# Tuning a minibinder against a DUF1330 domain-containing protein

The target is a DUF1330 domain-containing protein: MSKAYVVAEIQVTNADAYAEYRPLATASVAQYGGQFLVRGGTRVQKEGRDDAHNEGWRSVLVEFPSLQQAQLWYDSVEYAKAMEIRHANSIGRLFIVEGI

The starting minibinder is: SQRQEVRDVAERFAAEIRRLVRAGDRAEARRLLDHAIRLFGKKARGFGLDPRPFVAIVRSLEPAVNR

Co-folded model of the target and the binder:
């Protein structure tokens, strides 16, 4: 069964309010069998003219055992509160892709 | 099935909403109910499904949440 990857680019707009997101997200990911592979790690720009767009942006990569598990996590009760905190205190995008 | 997947999500939310009501945490139960209604609407429509049966599952808890 192919793994799946949650890919997100996040810029935090209210750091104090956002601080509660991390433990809730971490716990929910673990409960659905996921693991963080990248969480705000150093980025090295190679191409593109988006240095101003990328300033302050954090990359996140989470691996799940399957596309179904990643979607169950995203739609879960356990992630629901974390998602609301993220939506209220950050901008960005998040999508799920199936691996090879 | 996609229909069963959306129903399963709705049932998990309903179970947690009931637990919060029993624990006396009606503010959190209200927030979760509102979140669930939005989620099911989006998820059902993404599959081409009528969202109303799924919304009804959690909305049936609204009197208890508001009491």
């Amino acid at each position: 069964m192919s793994k799946a990857y949650v890919v997100a680019e996040i810029q935090v707009t209210n750091a104090d309010a956002y601080a509660e997101y991390r433990p809730l997200a971490t716990a929910s990911v673990a409960q659905y069998g996921g693991q963080f592979l990248v969480r705000g790690g150093t980025r090295v720009q190679k191409e593109g003219r988006d240095d101003a767009h990328n300033e302050g942006w954090r990359s996140v990569l989470v691996e799940f055992p399957s596309l179904q598990q990643a979607q169950l996590w995203y739609d879960s009760v356990e992630y629901a509160k974390a998602m609301e905190i993220r939506h209220a205190n950050s901008i960005g995008r998040l999508f799920i892709v199936e691996g090879i | 099935s996609q229909r069963q997947e959306v129903r399963d999500v709705a049932e998990r939310f309903a179970a947690e909403i009931r637990r919060l009501v029993r624990a006396g945490d009606r503010a959190e139960a209200r927030r979760l109910l509102d979140h669930a209604i939005r989620l099911f609407g989006k998820k059902a429509r993404g599959f081409g499904l009528d969202p109303r049966p799924f919304v009804a599952i959690v909305r049936s808890l609204e009197p208890a949440v508001n009491r």

Every structure and binding outcome here is a computed prediction, and none has been measured in an experiment.

1. Versus the starting design, the F47Y variant is probably the stronger binder. The start has no reliable placement on the target, whereas the variant settles with Y47, in the binder's second helix, just grazing the target's Q71. Tyrosine adds a hydroxyl that could suit a polar neighbor, but so faint a contact hardly explains the gain. F47Y becomes the current lead.

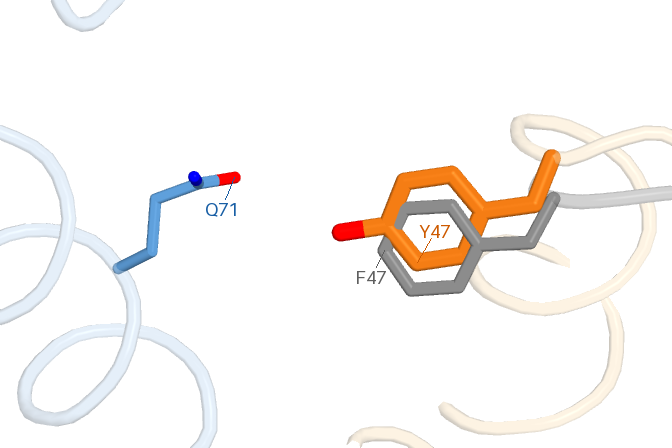
Close-up of F47Y near target Q71, with the old side chain in gray, the new one in orange and the target residue in blue. Dashes in these pictures mark polar contacts in a single prediction; the text follows the consensus of the predictions, so the two can differ.

2. The complex formed by the target and the binder bearing F13H is likely tighter than with the current lead. In the binder's first helix, F13 lies against target residues D75, S76, V77 and A80, while histidine rests on V77 alone. A smaller, more polar ring may sit more comfortably beside this partly polar surface, even though it covers less of it. F13H is carried forward along with F47Y.

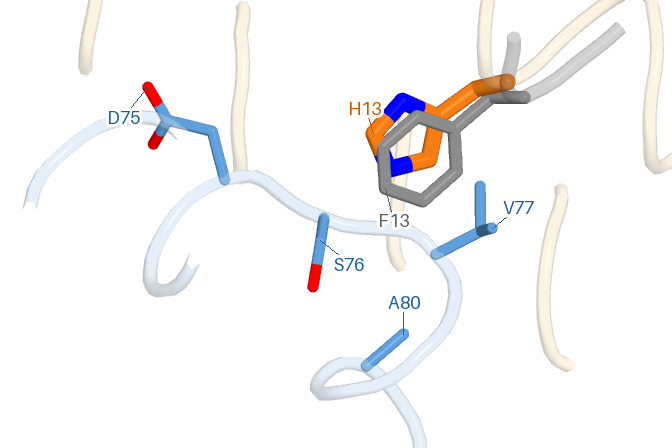
Close-up of F13H with target residues D75, S76, V77 and A80.

3. With E16M, the binder is predicted to bind far more weakly than the current lead. Binder E16 sits about one helical turn from H13 and also leans on target V77. Methionine might seem a natural partner for valine, yet the variant has no dependable bound position. Perhaps this spot needs a side chain that offers carbon atoms to V77 while keeping a charged tip in water.

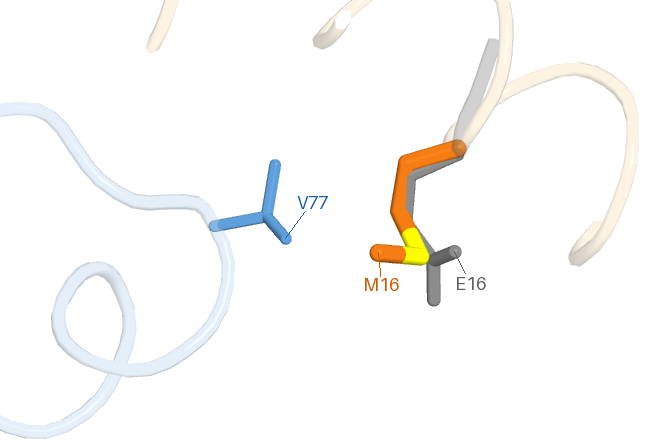
E16M beside target V77, with the variant laid onto the earlier design's pose.

4. Compared with the current lead, the R38K variant is probably an equally good binder. R38, in the binder's second helix, forms a salt bridge with target E84, and lysine makes the same pairing. This suggests that the positive charge matters more than the shape of the group carrying it. With no clear gain, the lead keeps arginine.

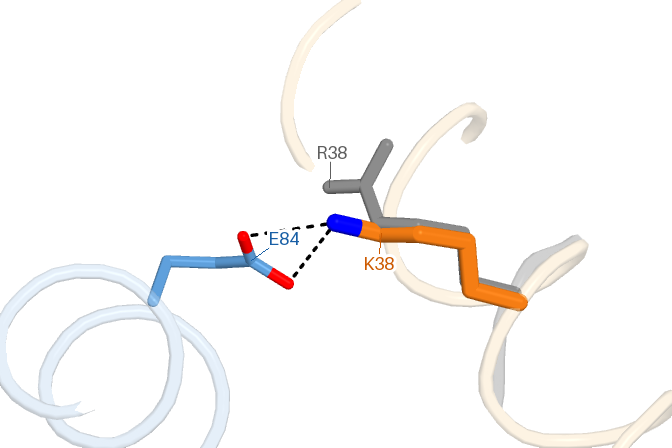
Close-up of R38K with target E84.

5. The complex with the binder bearing K43E is likely much looser than with the current lead. Farther along the second helix, binder K43 lies against target D75 and forms a salt bridge with it. Glutamate would replace that attraction with repulsion between two acids, a plausible reason why the variant no longer docks convincingly.

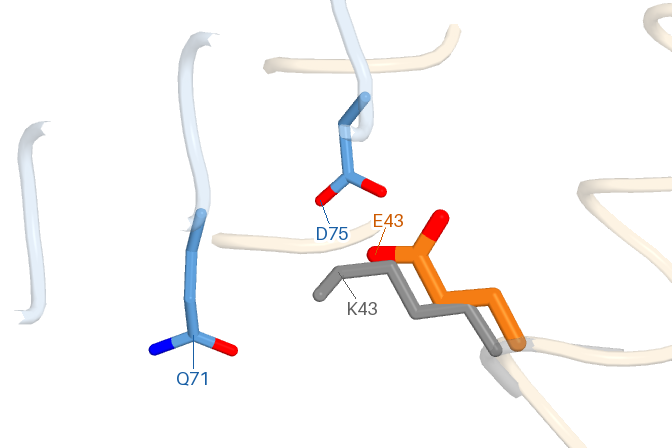
K43E near target Q71 and D75, with the variant laid onto the earlier design's pose.

6. The H35Y substitution gives a binder expected to bind far more weakly than the current lead. Binder H35, in the second helix, nestles against target A80, M83 and E84 and hydrogen-bonds to E84. With tyrosine, no trustworthy bound arrangement emerges. The longer side chain may be unable to fit this space while placing its polar group where E84 can use it.

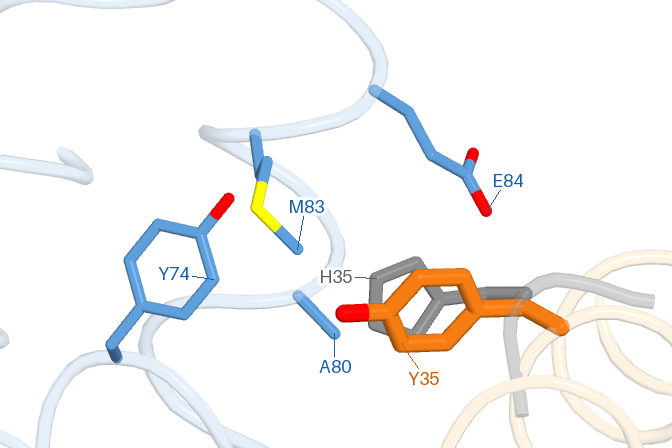
Close-up of H35Y with target residues Y74, A80, M83 and E84.

7. Versus the current lead, the R38P variant is probably a much weaker binder. The salt bridge to target E84 disappears, and proline makes no lasting contact in its place. Proline also lacks the backbone hydrogen-bond donor that a helix relies on, so it may distort the stretch carrying binder H35 and K43.

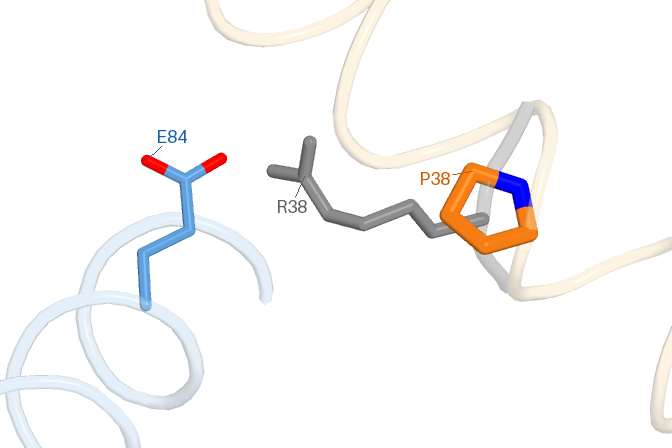
Close-up of R38P with target E84.

8. The complex formed with the E16A/E28I binder is likely far looser than with the current lead. In the lead, binder E16 touches target V77, and binder E28, in the second helix, forms a salt bridge with target K81. Alanine shortens the first side chain, isoleucine removes the charge of the second, and the variant finds no well-defined position. Because the substitutions come together, neither can be blamed alone.

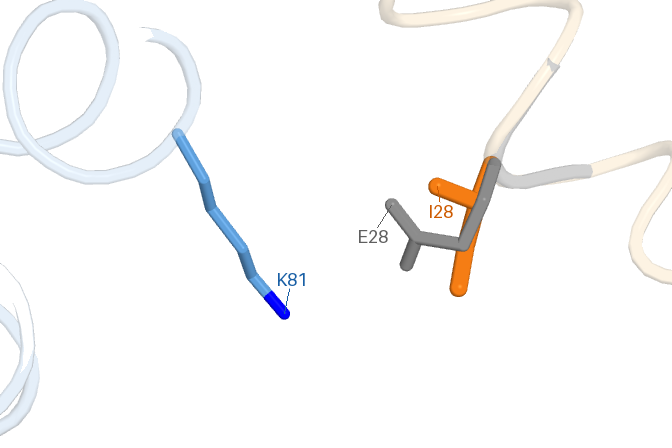
E28I near target K81, with the variant laid onto the earlier design's pose.

9. With H13R, predicted binding is far weaker than for the current lead. Histidine's compact ring rests on target V77, but with arginine the binder cannot be placed reliably. A long, flexible, charged side chain may be a poor replacement for that ring, even with the target's acidic D75 nearby.

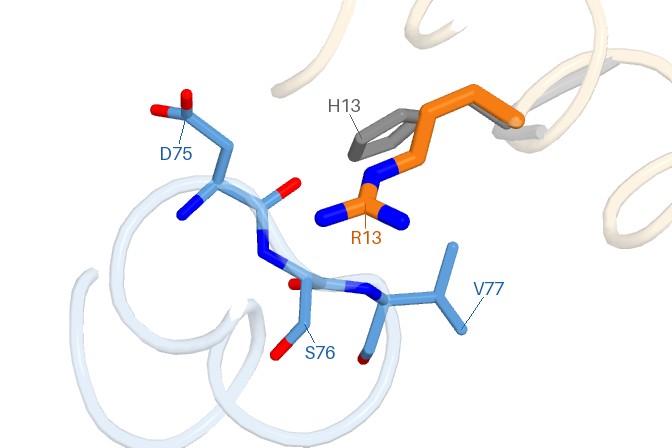
H13R near target D75, S76 and V77, with the variant laid onto the earlier design's pose.

10. Against the current lead, the R45E variant is probably the weaker binder. Neither arginine nor glutamate at this position in the binder's second helix keeps a consistent contact with the target, so contacts do not explain the loss. One possibility is that extra negative charge is unwelcome at a distance, given the target's D75 and E84.

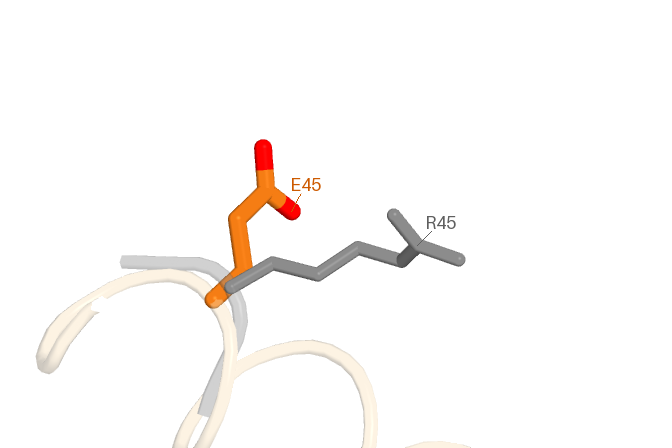
Close-up of R45E, with no target residue near enough to be drawn.

11. The complex with the binder bearing H13K/S60A is likely much looser than with the current lead. The variant gives up the histidine that meets target V77 and has no credible docked position. Binder S60, in the third helix, makes no sustained contact in the lead. That points toward position 13, although this pair alone cannot separate the two effects.

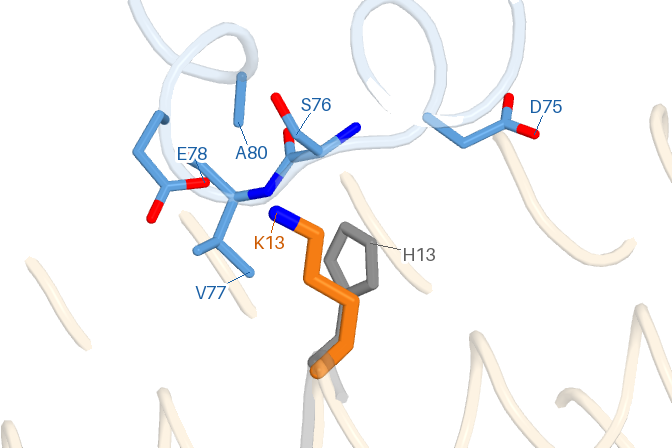
H13K from the double variant, laid onto the earlier design's pose near target D75, S76, V77, E78 and A80.

12. Carrying H13K alone, the binder is expected to bind far more weakly than the current lead. It again lacks a reliable placement, so S60A is not needed for the loss. As with arginine, a flexible positive side chain seems unable to stand in for the ring against target V77.

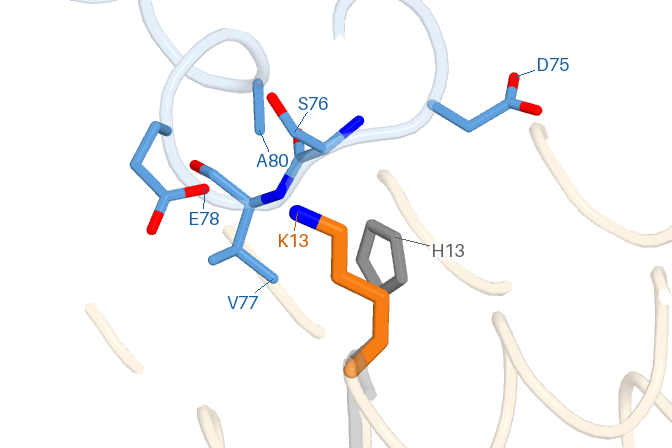
H13K alone, laid onto the earlier design's pose near target D75, S76, V77, E78 and A80.

13. Versus the current lead, the H13V variant is probably a far weaker binder. Valine could in principle offer target V77 a hydrophobic partner, but no convincing complex forms in the model. Positive charge therefore cannot be the only way to upset position 13. Valine's short, branched side chain may lack histidine's reach, and it is also less suited to a helix.

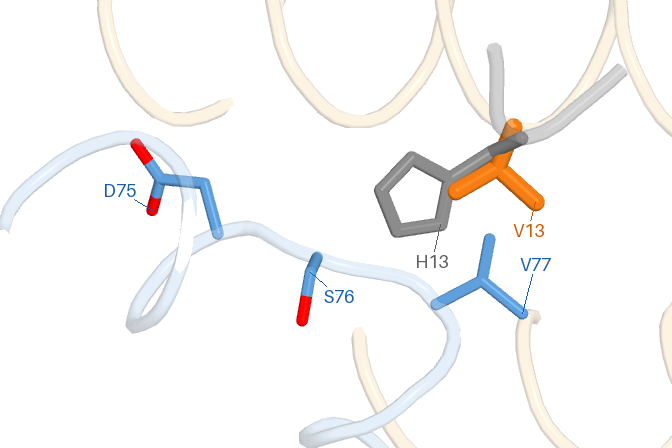
Close-up of H13V with target residues D75, S76 and V77.

14. The complex formed with the R38E binder is likely far looser than with the current lead. The salt bridge to target E84 is gone, and the new glutamate finds no stable partner. The damage also spreads, as binder H35 loses both its hydrogen bond and its packing with E84. Taken with the lysine and proline variants, this suggests that a positive charge at position 38 helps hold this part of the helix against the target.

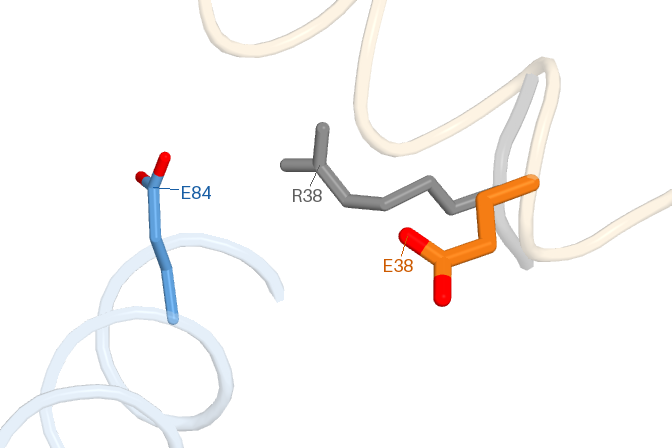
Close-up of R38E with target E84.

15. With F40I/K42R, the binder is predicted to bind far more strongly than the current lead. Both positions lie in the second helix, and neither original residue engages the target steadily. I40 still does not, but R42 brushes target Y74, M83 and H87, and the binder's unchanged L39 now presses against M83. The helix may be seating better on this largely hydrophobic patch, though neither substitution can be credited alone. Both join the lead.

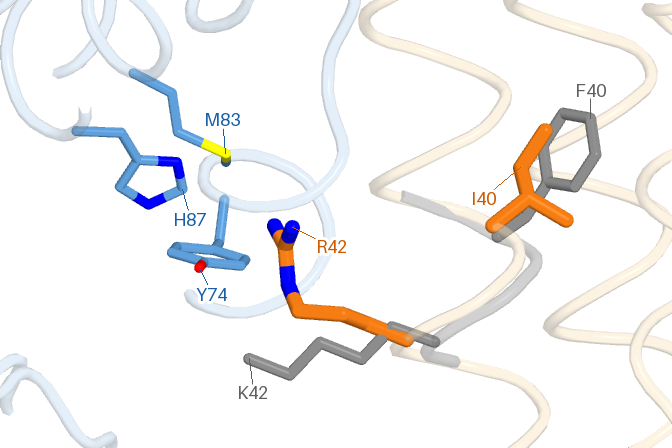
Close-up of F40I/K42R with target residues Y74, M83 and H87.

16. Compared with the current lead, the H13W variant is probably a much weaker binder. Where histidine meets only target V77, tryptophan covers S76, V77 and A80 and hydrogen-bonds to the backbone of D75. Elsewhere, however, binder H35 and L39 both lose their hold on target M83, and binder R38 loses its salt bridge to target E84. The bulky ring appears to win local contacts at the price of displacing the second helix.

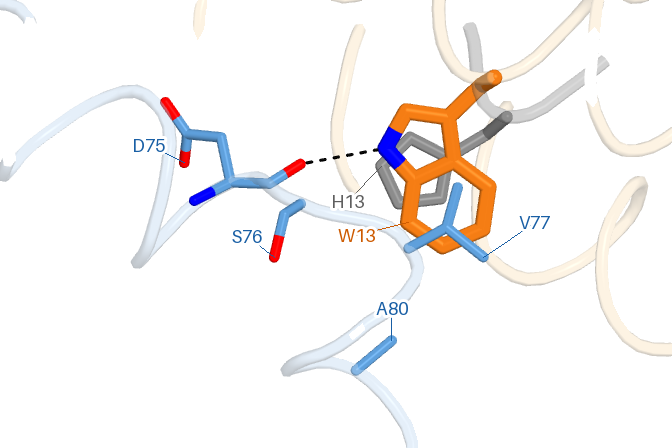
Close-up of H13W with target residues D75, S76, V77 and A80.

17. The complex with the binder bearing H35W is likely far looser than with the current lead. Histidine's fit against target A80, M83 and E84, hydrogen bond included, gives way to a binder with no settled position. Tryptophan can also donate a hydrogen bond, but like tyrosine it is probably too large to do so in this space.

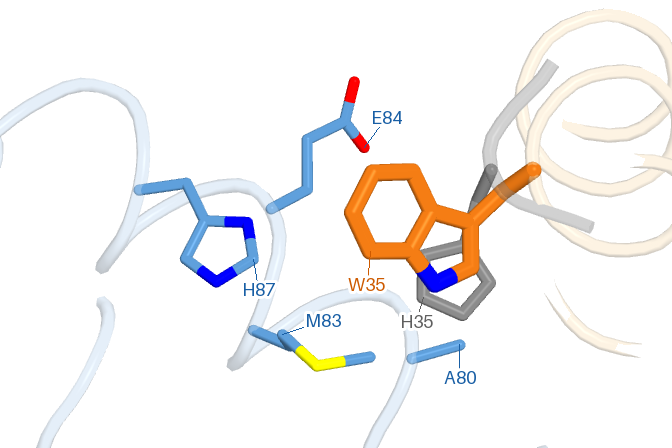
Close-up of H35W with target residues A80, M83, E84 and H87.

The best design overall carries F13H/F40I/K42R/F47Y. It has a confidently modelled interface and is predicted to bind far more strongly than the start.

Its sequence is: SQRQEVRDVAERHAAEIRRLVRAGDRAEARRLLDHAIRLIGRKARGYGLDPRPFVAIVRSLEPAVNR

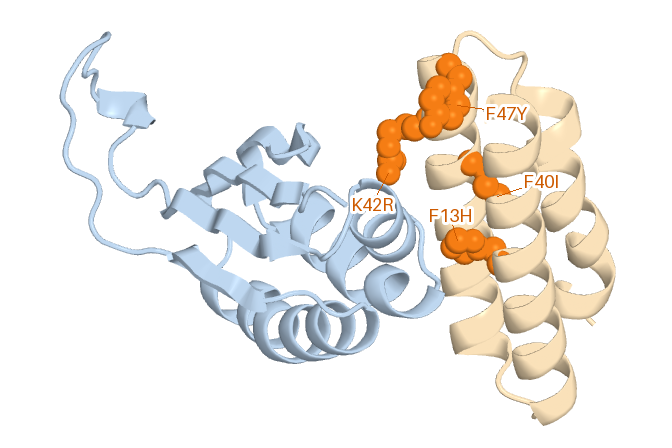
The final complex, with the target in pale blue, the binder in pale orange and the side chains that differ from the start as orange spheres.

The predictions favor a binder whose second helix pairs positive charges with the target's acids and packs closely between them. Position 43 favors lysine against target D75, and position 38 takes arginine or lysine against target E84. In between, binder H35 fits against target A80 and M83 and hydrogen-bonds to E84, while binder L39 supplies a hydrophobic side chain against target Y74, D75 and M83. The first helix adds support, with V9 on target D75 and both H13 and E16 on target V77. Binder Y47 and the I40/R42 pair are also favored, despite little direct contact.

The predictions disfavor glutamate at binder positions 38, 43 and 45, proline at 38, methionine at 16 and the E16A/E28I pair. Both interface histidines are best kept: larger rings fare poorly at 35, and at 13 histidine outperforms the bulkier, positively charged and branched alternatives tried. Extra contact at one position is unlikely to pay if it costs the second helix its grip on target M83 and E84.